# A minibinder on the surface of a NUDIX domain

The surface covered by this binder belongs to a NUDIX domain-containing protein from Bacillota. It takes in a helix near the N-terminus, several strands, an acidic loop, and a turn where proline and asparagine follow a tyrosine.

Target sequence: MYMGYIMDLRKVVGHRTLLMPCAGAIIGDGKGNILLQLRKDDNTWATHGGSIEIDERVEDAMIREIKEEIGLRVLEYKLLNIYSGPDNHNIYPNGDEVSCIDIVYYCHRFEGEIVLQEDEVLDVQWFNKDNLPCNIGRNTRRWLDDYFDMLGII

Starting minibinder, 69 residues: SAEGERFRLGRHYSYSAEDLRRIVAEAERGELSPRQRRAILNARNKLRRLFKKMGDEDLFERLMRALEQ

Folding the sequences together gives this model.
């Protein structure tokens, strides 16, 4: 099973902080409704995405991850923001550290039927600003706040 | 234990059984940094599931006891 270049690199560099580029998207209808997924590993609601693979275009990583996780084909997308810096530093239980670079798109045009990647995704639901779940990831909340602000929904 | 089985934490991060045992050993020796300690506590429900999948939930309970100090 391929574990990704980060895990391969850990065999050589140990716990040293690594940059980890990730790409994802907020899926929405442009009217304030957004689609979130419930993650199996931590039971939190989150947007869609994952790490970028060697030589993969950022937008292709976002498209691939959304298809893999929830079965949807992204048709159009725009960049929301790029998040980095001290607030994107994460430490894992084993002491490994990453400084994430999150490239976040938003997508209002997509097609297909939702098909969950059952190894990683428990559920998918639509939410809006007024009914966001309380168990939402901190980064997801930050990205959604920026998205709603961009749409003019406060 | 599984031969090279990985236990996922988060989207694309995973641990071997050796990694999980090492975390407990470091905790019992008082060698965890404050940040690592917080990371473990934040992930405790996920870690319980990983230790259970590994077949050693007692080891998880040892980890939690070590963190109470």
């Amino acid at each position: 099973m391929y574990m990704g270049y980060i895990m391969d690199l850990r065999k050589v560099v140990g716990h040293r902080t690594l940059l980890m580029p990730c790409a994802g998207a907020i899926i929405g209808d442009g009217k304030g409704n957004i689609l979130l997924q419930l993650r199996k590993d931590d039971n939190t609601w989150a947007t869609h995405g994952g790490s970028i693979e060697i030589d993969e275009r950022v937008e292709d990583a976002m498209i691939r991850e959304i298809k893999e996780e929830i079965g949807l084909r992204v048709l159009e997308y725009k960049l929301l923001n790029i998040y980095s810096g001290p607030d994107n530093h994460n430490i894992y239980p084993n002491g490994d550290e990453v400084s994430c670079i999150d490239i976040v798109y938003y997508c209002h045009r997509f097609e297909g039927e939702i098909v969950l990647q059952e190894d990683e995704v428990l559920d998918v639901q639509w939410f809006n600003k007024d009914n966001l779940p309380c168990n939402i990831g901190r980064n997801t909340r930050r990205w959604l706040d920026d998205y709603f602000d961009m749409l003019g929904i406060i | 234990s599984a031969e090279g089985e990985r236990f996922r934490l988060g989207r694309h991060y995973s641990y071997s059984a050796e990694d999980l045992r090492r975390i407990v050993a470091e905790a019992e020796r008082g060698e965890l940094s404050p940040r690592q300690r917080r990371a473990i506590l934040n992930a405790r429900n996920k870690l319980r599931r990983l230790f259970k999948k590994m077949g050693d939930e007692d080891l998880f309970e040892r980890l939690m006891r070590a963190l109470e100090q």

Structures and outcomes here are computed rather than measured, reflecting how a model rates each variant's interface. Each mutant is made from, and compared with, the best design so far, called the working design. Target residues are always labelled as such; all others belong to the binder.

## 1. G10D

G10 lies in the binder's first strand. Its contacts are unknown because the starting design cannot be placed reliably on the target. With aspartate here, the mutant ranks far higher and becomes the working design. D10 rests against target Y92 and hydrogen-bonds to it. A carboxylate suits a tyrosine hydroxyl, and replacing glycine may also steady the strand.

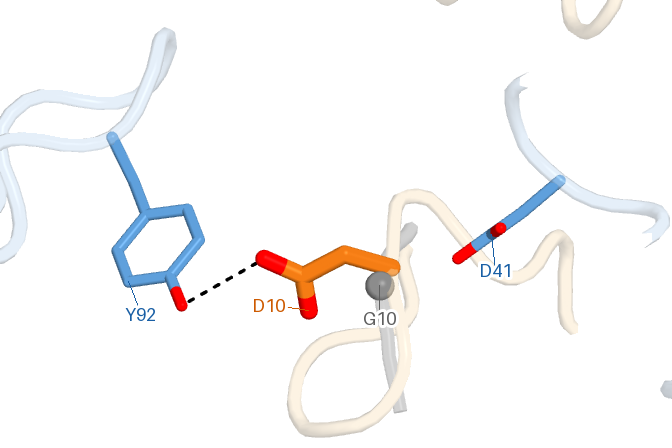
G10D beside target D41 and Y92, with the old residue gray, the new one orange and target residues blue. Dashes in these pictures mark polar contacts in a single prediction; a bond that most other predictions lack is treated as absent in the text.

## 2. A43N and K46R

In the second helix, A43 grazes target P93 and K46 forms a salt bridge with target D42. The pair of edits is predicted to be helpful, and both are kept. N43 sits more fully against the proline, R46 bridges to target D41 as well as D42, and Y15 gains a hydrogen bond to the backbone of target N94. Arginine's broad charged group plausibly suits adjacent aspartates, though neither edit is tested alone.

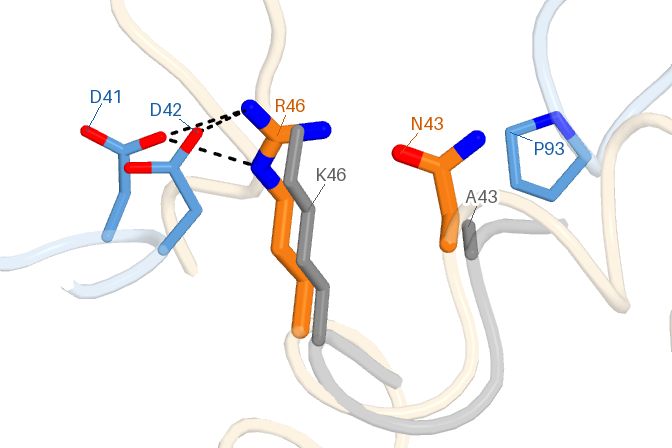
K46R and A43N with target D41, D42 and P93.

## 3. I23Y

I23, in the first helix, lies against target P93 and N94. Tyrosine here scores far below the working design and is dropped. Y23 reaches only target N94, Y13 loses target I6 and V98, and Y15 loses its bond to the target backbone. The larger ring probably fits poorly beside the turn and shifts the binder.

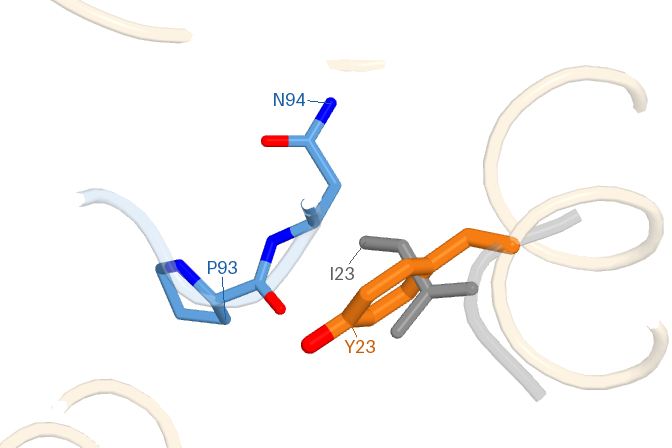
I23Y near target P93 and N94, with the old binder laid onto the new pose.

## 4. E5K

This edit reverses the charge of E5, a loop residue with no lasting target contact. It is predicted to be harmless but brings no gain, so E5 stays. Lysine finds no partner either, which likely explains the indifference.

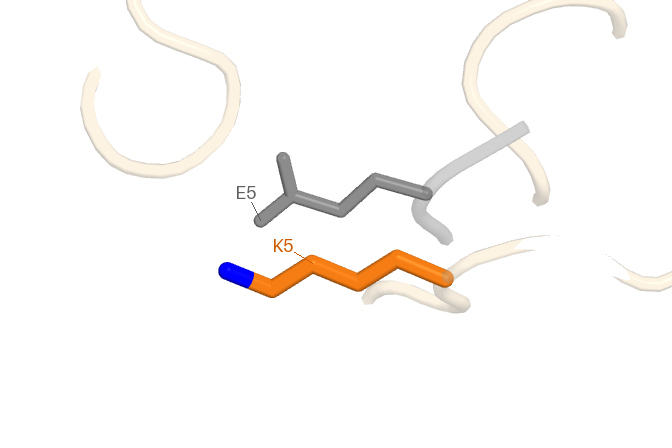
E5K, with no target residue near enough to draw.

## 5. E5K, L9F and N45P

L9, in the first strand, touches target Y92 and P93, while E5 and the second helix's N45 have no regular partners. The mutant ranks about level with the working design and is not adopted. F9 covers the same two residues, suggesting that either hydrophobic side chain serves. A39 gains contact with target P93 as N43 loses it, and Y13 and Y15 give up some contact at no apparent net cost.

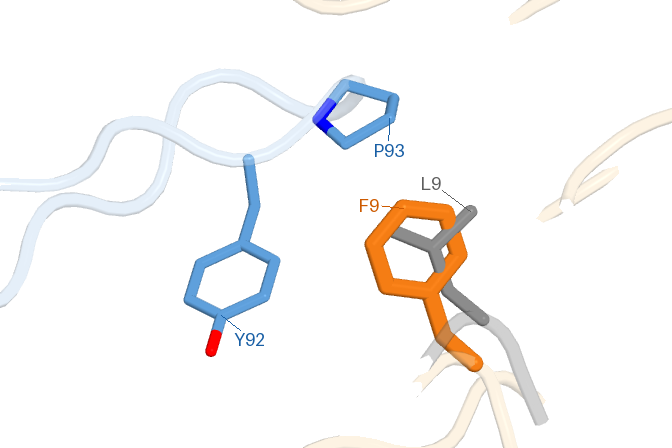
L9F beside target Y92 and P93.

## 6. I40V

I40, in the second helix, leans on target P93. Shortening it to valine is predicted to be harmless, and the working design stands. V40 still meets the proline, now joined by A39, while Y13 loses target V98. Isoleucine's extra carbon seems dispensable.

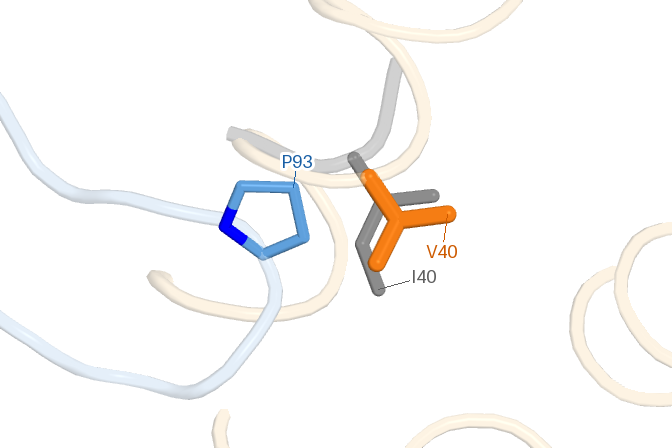
I40V next to target P93.

## 7. H12S and R46Q

The loop residue H12 touches target M20 and G50 and hydrogen-bonds to target S51; R46 pairs with target D41 and D42. This mutant ranks lower and is set aside. S12 keeps the hydrogen bond but loses target G50, and neutral Q46 touches target D42 without either salt bridge. Lost charge pairing is a plausible cause, although the edits are not separated.

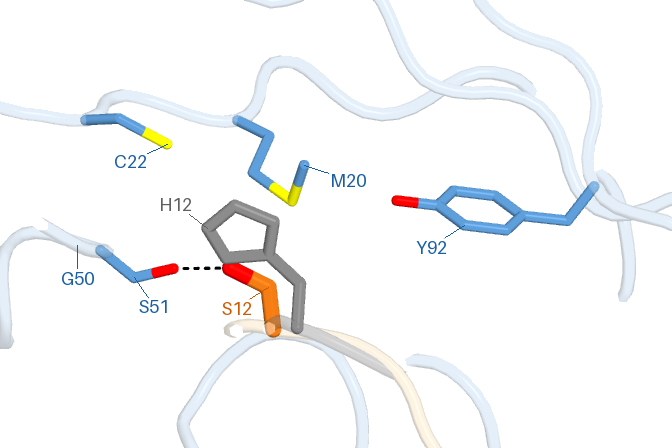
H12S among target M20, C22, G50 and S51.

## 8. Y15M and R46A

Y15, in the second strand, lies against target N94 and hydrogen-bonds to its side chain and backbone. R46 holds the target's acidic loop. Together the edits are predicted to be very harmful, and neither is kept. M15 touches target P93 and N94 without those bonds, and A46 falls out of contact. D19 picks up target N94, but D10 loses target Y92. Removing polar links at two sites may let the binder slip.

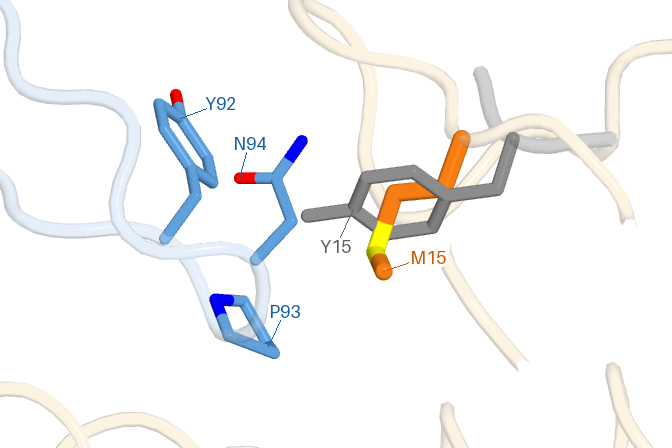
Y15M with target Y92, P93 and N94.

## 9. R49K

R49, in the second helix, rests on target D41. Lysine scores about the same, so arginine remains. K49 hydrogen-bonds instead to the backbone of target K40, and Y15 loses its bond to the target backbone. Either long, basic side chain appears acceptable by this loop.

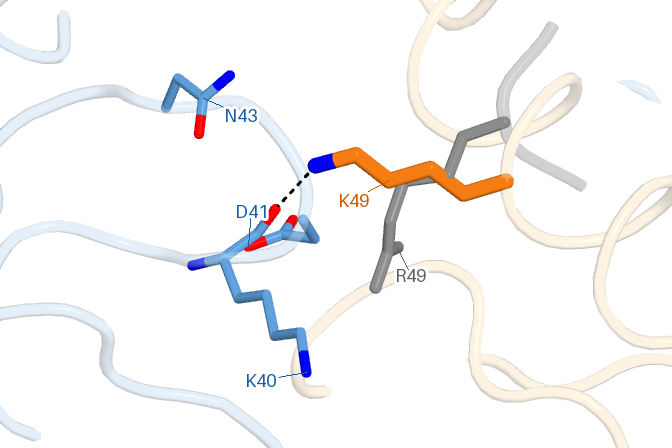
R49K near target K40, D41 and N43.

## 10. R11A and Y15M

From its loop, R11 reaches along target R39, G49 and G50. Despite the like charge of target R39, it forms a salt bridge with target E69 and hydrogen-bonds to target Q37 and the backbone of target T47 and G49. Y15 bonds to target N94.

The mutant ranks far lower and is discarded. A11 makes only a backbone hydrogen bond to target D41, and M15 again touches the turn without bonding. D10 and H12 lose their hydrogen bonds too. Alanine cannot reproduce arginine's polar network, but Y15M may share the blame.

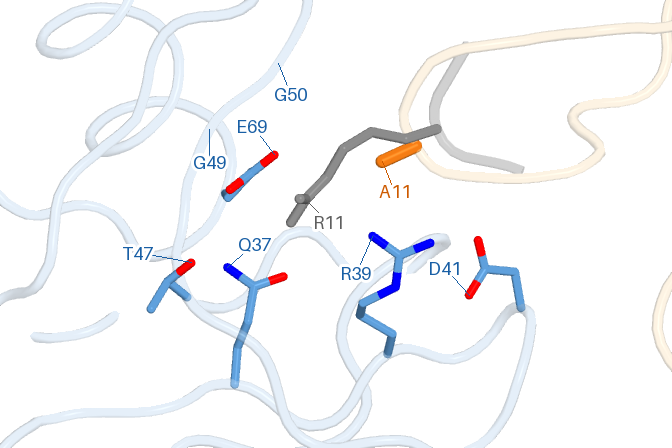
R11A amid target Q37, R39, D41, T47, G49 and E69.

## 11. Y13M and Q36A

Y13, in the second strand, nestles among target I6, M7, Y92, D96 and V98, hydrogen-bonding to target R10 and D96. Q36, in the second helix, bonds to the backbone of target P93 and touches target N94 and G95. Replacing both scores far below the working design, which is retained. The binder can no longer be placed with confidence. Neither new side chain can supply the old hydrogen bonds, so either loss could matter.

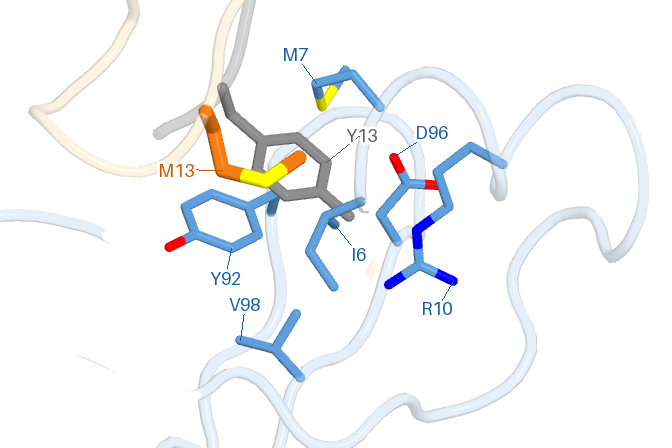
Y13M with target I6, M7, R10, Y92, D96 and V98.

## 12. H12N

H12, which contacts target M20, G50 and S51, now changes alone. Asparagine is predicted to be harmless, without improving enough to be kept. N12 touches target M20 and bonds to the backbone of target S51, while Y13 loses target I6 and V98. A smaller polar residue apparently suffices, hinting that R46Q was the costly edit in mutant 7.

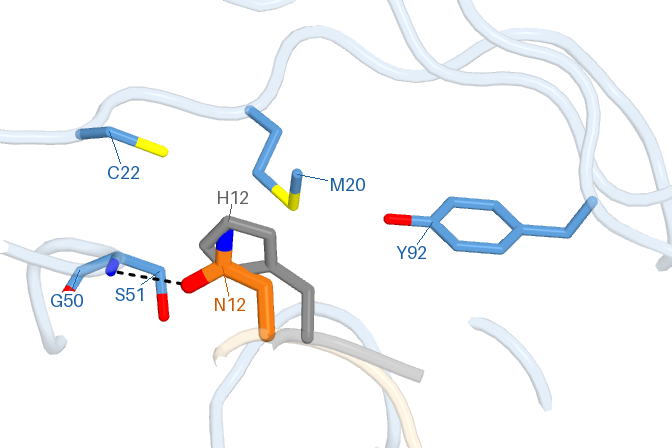
H12N among target M20, C22, G50 and S51.

## 13. D10T

Threonine replaces the aspartate that hydrogen-bonds to target Y92. The mutant ranks far lower, and D10 stays. T10 only brushes target D41 and Y92, and L9 also loses its contact with that tyrosine. Polarity alone seems insufficient: threonine is neutral, branched and shorter in reach than aspartate.

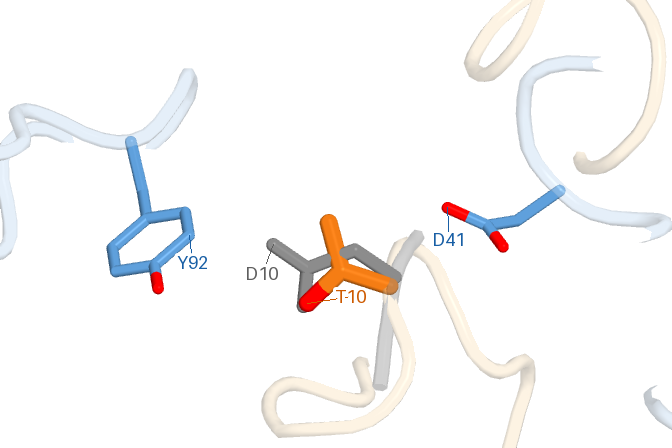
D10T beside target D41 and Y92.

## 14. D10F, R11S and N43M

D10 bonds to target Y92, R11 extends to target Q37 and E69, and N43 touches target P93. This combination is predicted to be strongly harmful and is not carried forward. F10 and M43 still touch their partners, but F10 makes no hydrogen bond and S11 merely grazes target R39. H12 switches its bond from target S51 to target Y92. The lost polar contacts at positions 10 and 11 are the likeliest cause.

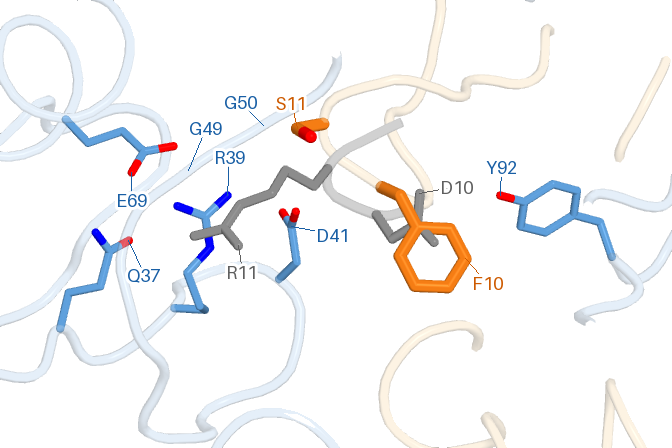
R11S and D10F with target Q37, R39, E69 and Y92.

## 15. R8K, D10Y and Q36A

R8, in the first strand, touches target M3, while D10 and Q36 bond to target Y92 and the backbone of target P93, respectively. The mutant scores far below the working design and is rejected. No dependable pose remains from which to read contacts. D10Y is a suspect, given the other substitutions there, but Q36A also appeared in mutant 11.

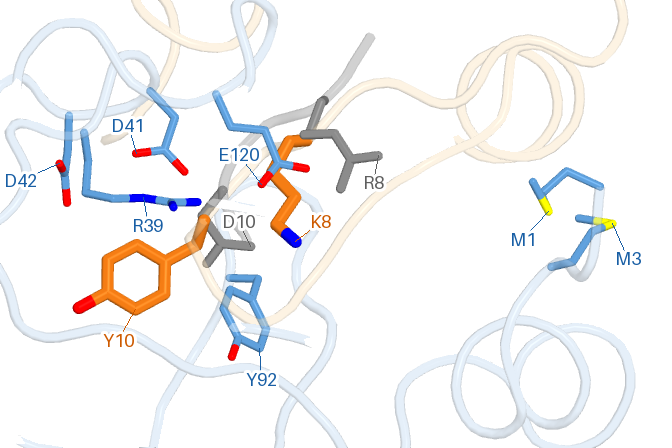
D10Y and R8K near target M3, D41, Y92 and E120.

## 16. Y15S

Y15, the partner of target N94, is exchanged for a much smaller residue that also bears a hydroxyl. The edit is predicted to be very harmful, so tyrosine is retained. The binder's placement becomes uncertain. Serine probably lacks both the reach and the surface that the ring offers the turn.

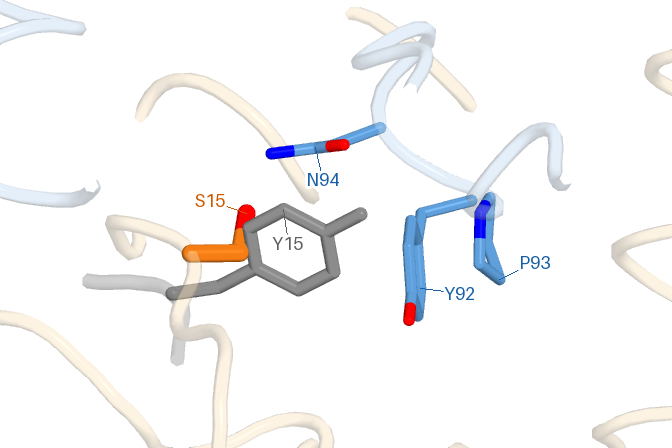
Y15S with target Y92, P93 and N94.

## 17. Y13M, R35Q and L47I

Y13 spans the target's N-terminal helix and target D96. In the second helix, R35 lies on target I91 and pairs with target E97, and L47 touches target P93. The mutant ranks far lower and is dropped. With no reliable pose, the cause stays open, although a second steep fall involving Y13M suggests that the tyrosine matters.

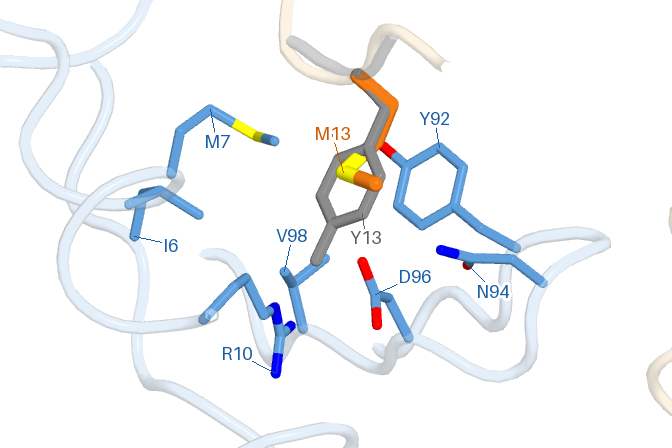
Y13M among target I6, M7, R10, Y92, N94 and D96.

## 18. A39G

A39, in the second helix, sets its methyl group against target I91 and Y92. Glycine scores far below alanine and is not kept. The model no longer settles on a binding position. Losing the methyl may leave a gap in a close fit, and glycine may also loosen the helix.

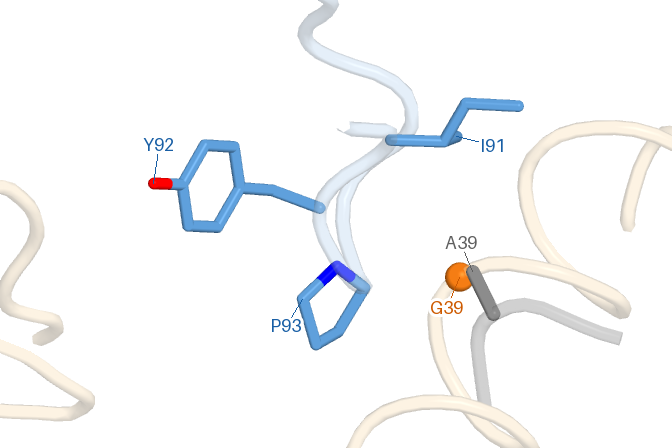
A39G beside target I91, Y92 and P93.

## 19. L9F, N45P and L67A

L9 touches target Y92 and P93; neither N45 nor the third helix's L67 has a steady target partner. The mutant scores above the working design and replaces it. F9 keeps leucine's partners, and P45 and A67 make no lasting contact. Q36 gains packing against target P93 as N43 loses it, and Y13 loses target I6 and V98. Comparison with mutants 4 and 5 points toward L67A, perhaps only in this combination, but the contacts do not explain the gain.

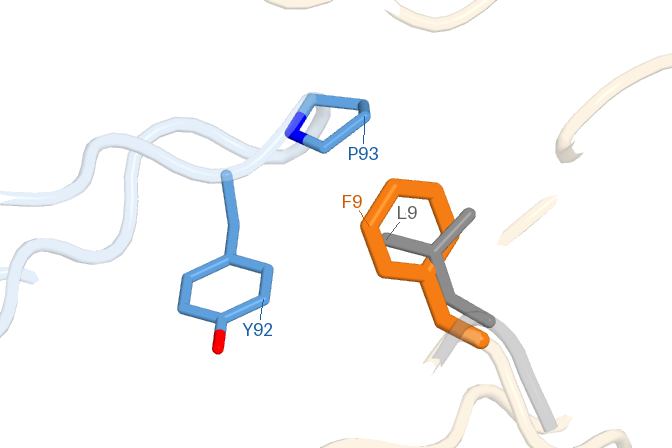
L9F against target Y92 and P93.

## The resulting design

Mutant 19 is the best overall. It carries L9F, G10D, A43N, N45P, K46R and L67A, ranks far higher than the start, and has a confidently predicted interface.

Final sequence: SAEGERFRFDRHYSYSAEDLRRIVAEAERGELSPRQRRAILNNRPRLRRLFKKMGDEDLFERLMRAAEQ

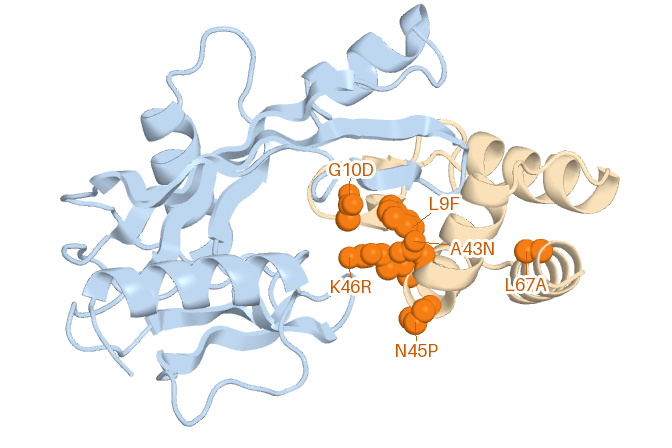
The final complex, with the target pale blue, the binder pale orange and side chains changed from the start as orange spheres.

## What this target wants from a binder

The predictions favor a close fit around target I91 to N94. Single edits give the clearest evidence: aspartate at binder position 10 to bond with target Y92, tyrosine at 15 against target N94, isoleucine at 23 beside the turn, and alanine at 39 against target I91.

Combined edits suggest, less firmly, keeping R11 for target Q37 and E69, Y13 for target R10 and D96, Q36 for the turn's backbone, and R46 for target D41 and D42. There is more latitude elsewhere: leucine or phenylalanine at 9, histidine or asparagine at 12, isoleucine or valine at 40, arginine or lysine at 49, and either charge at 5.

The predictions disfavor glycine or threonine at 10, serine at 15, a bulky tyrosine at 23 and glycine at 39. They also argue against replacing the long polar side chains at 11, 13, 36 and 46 with ones that cannot make the same bonds.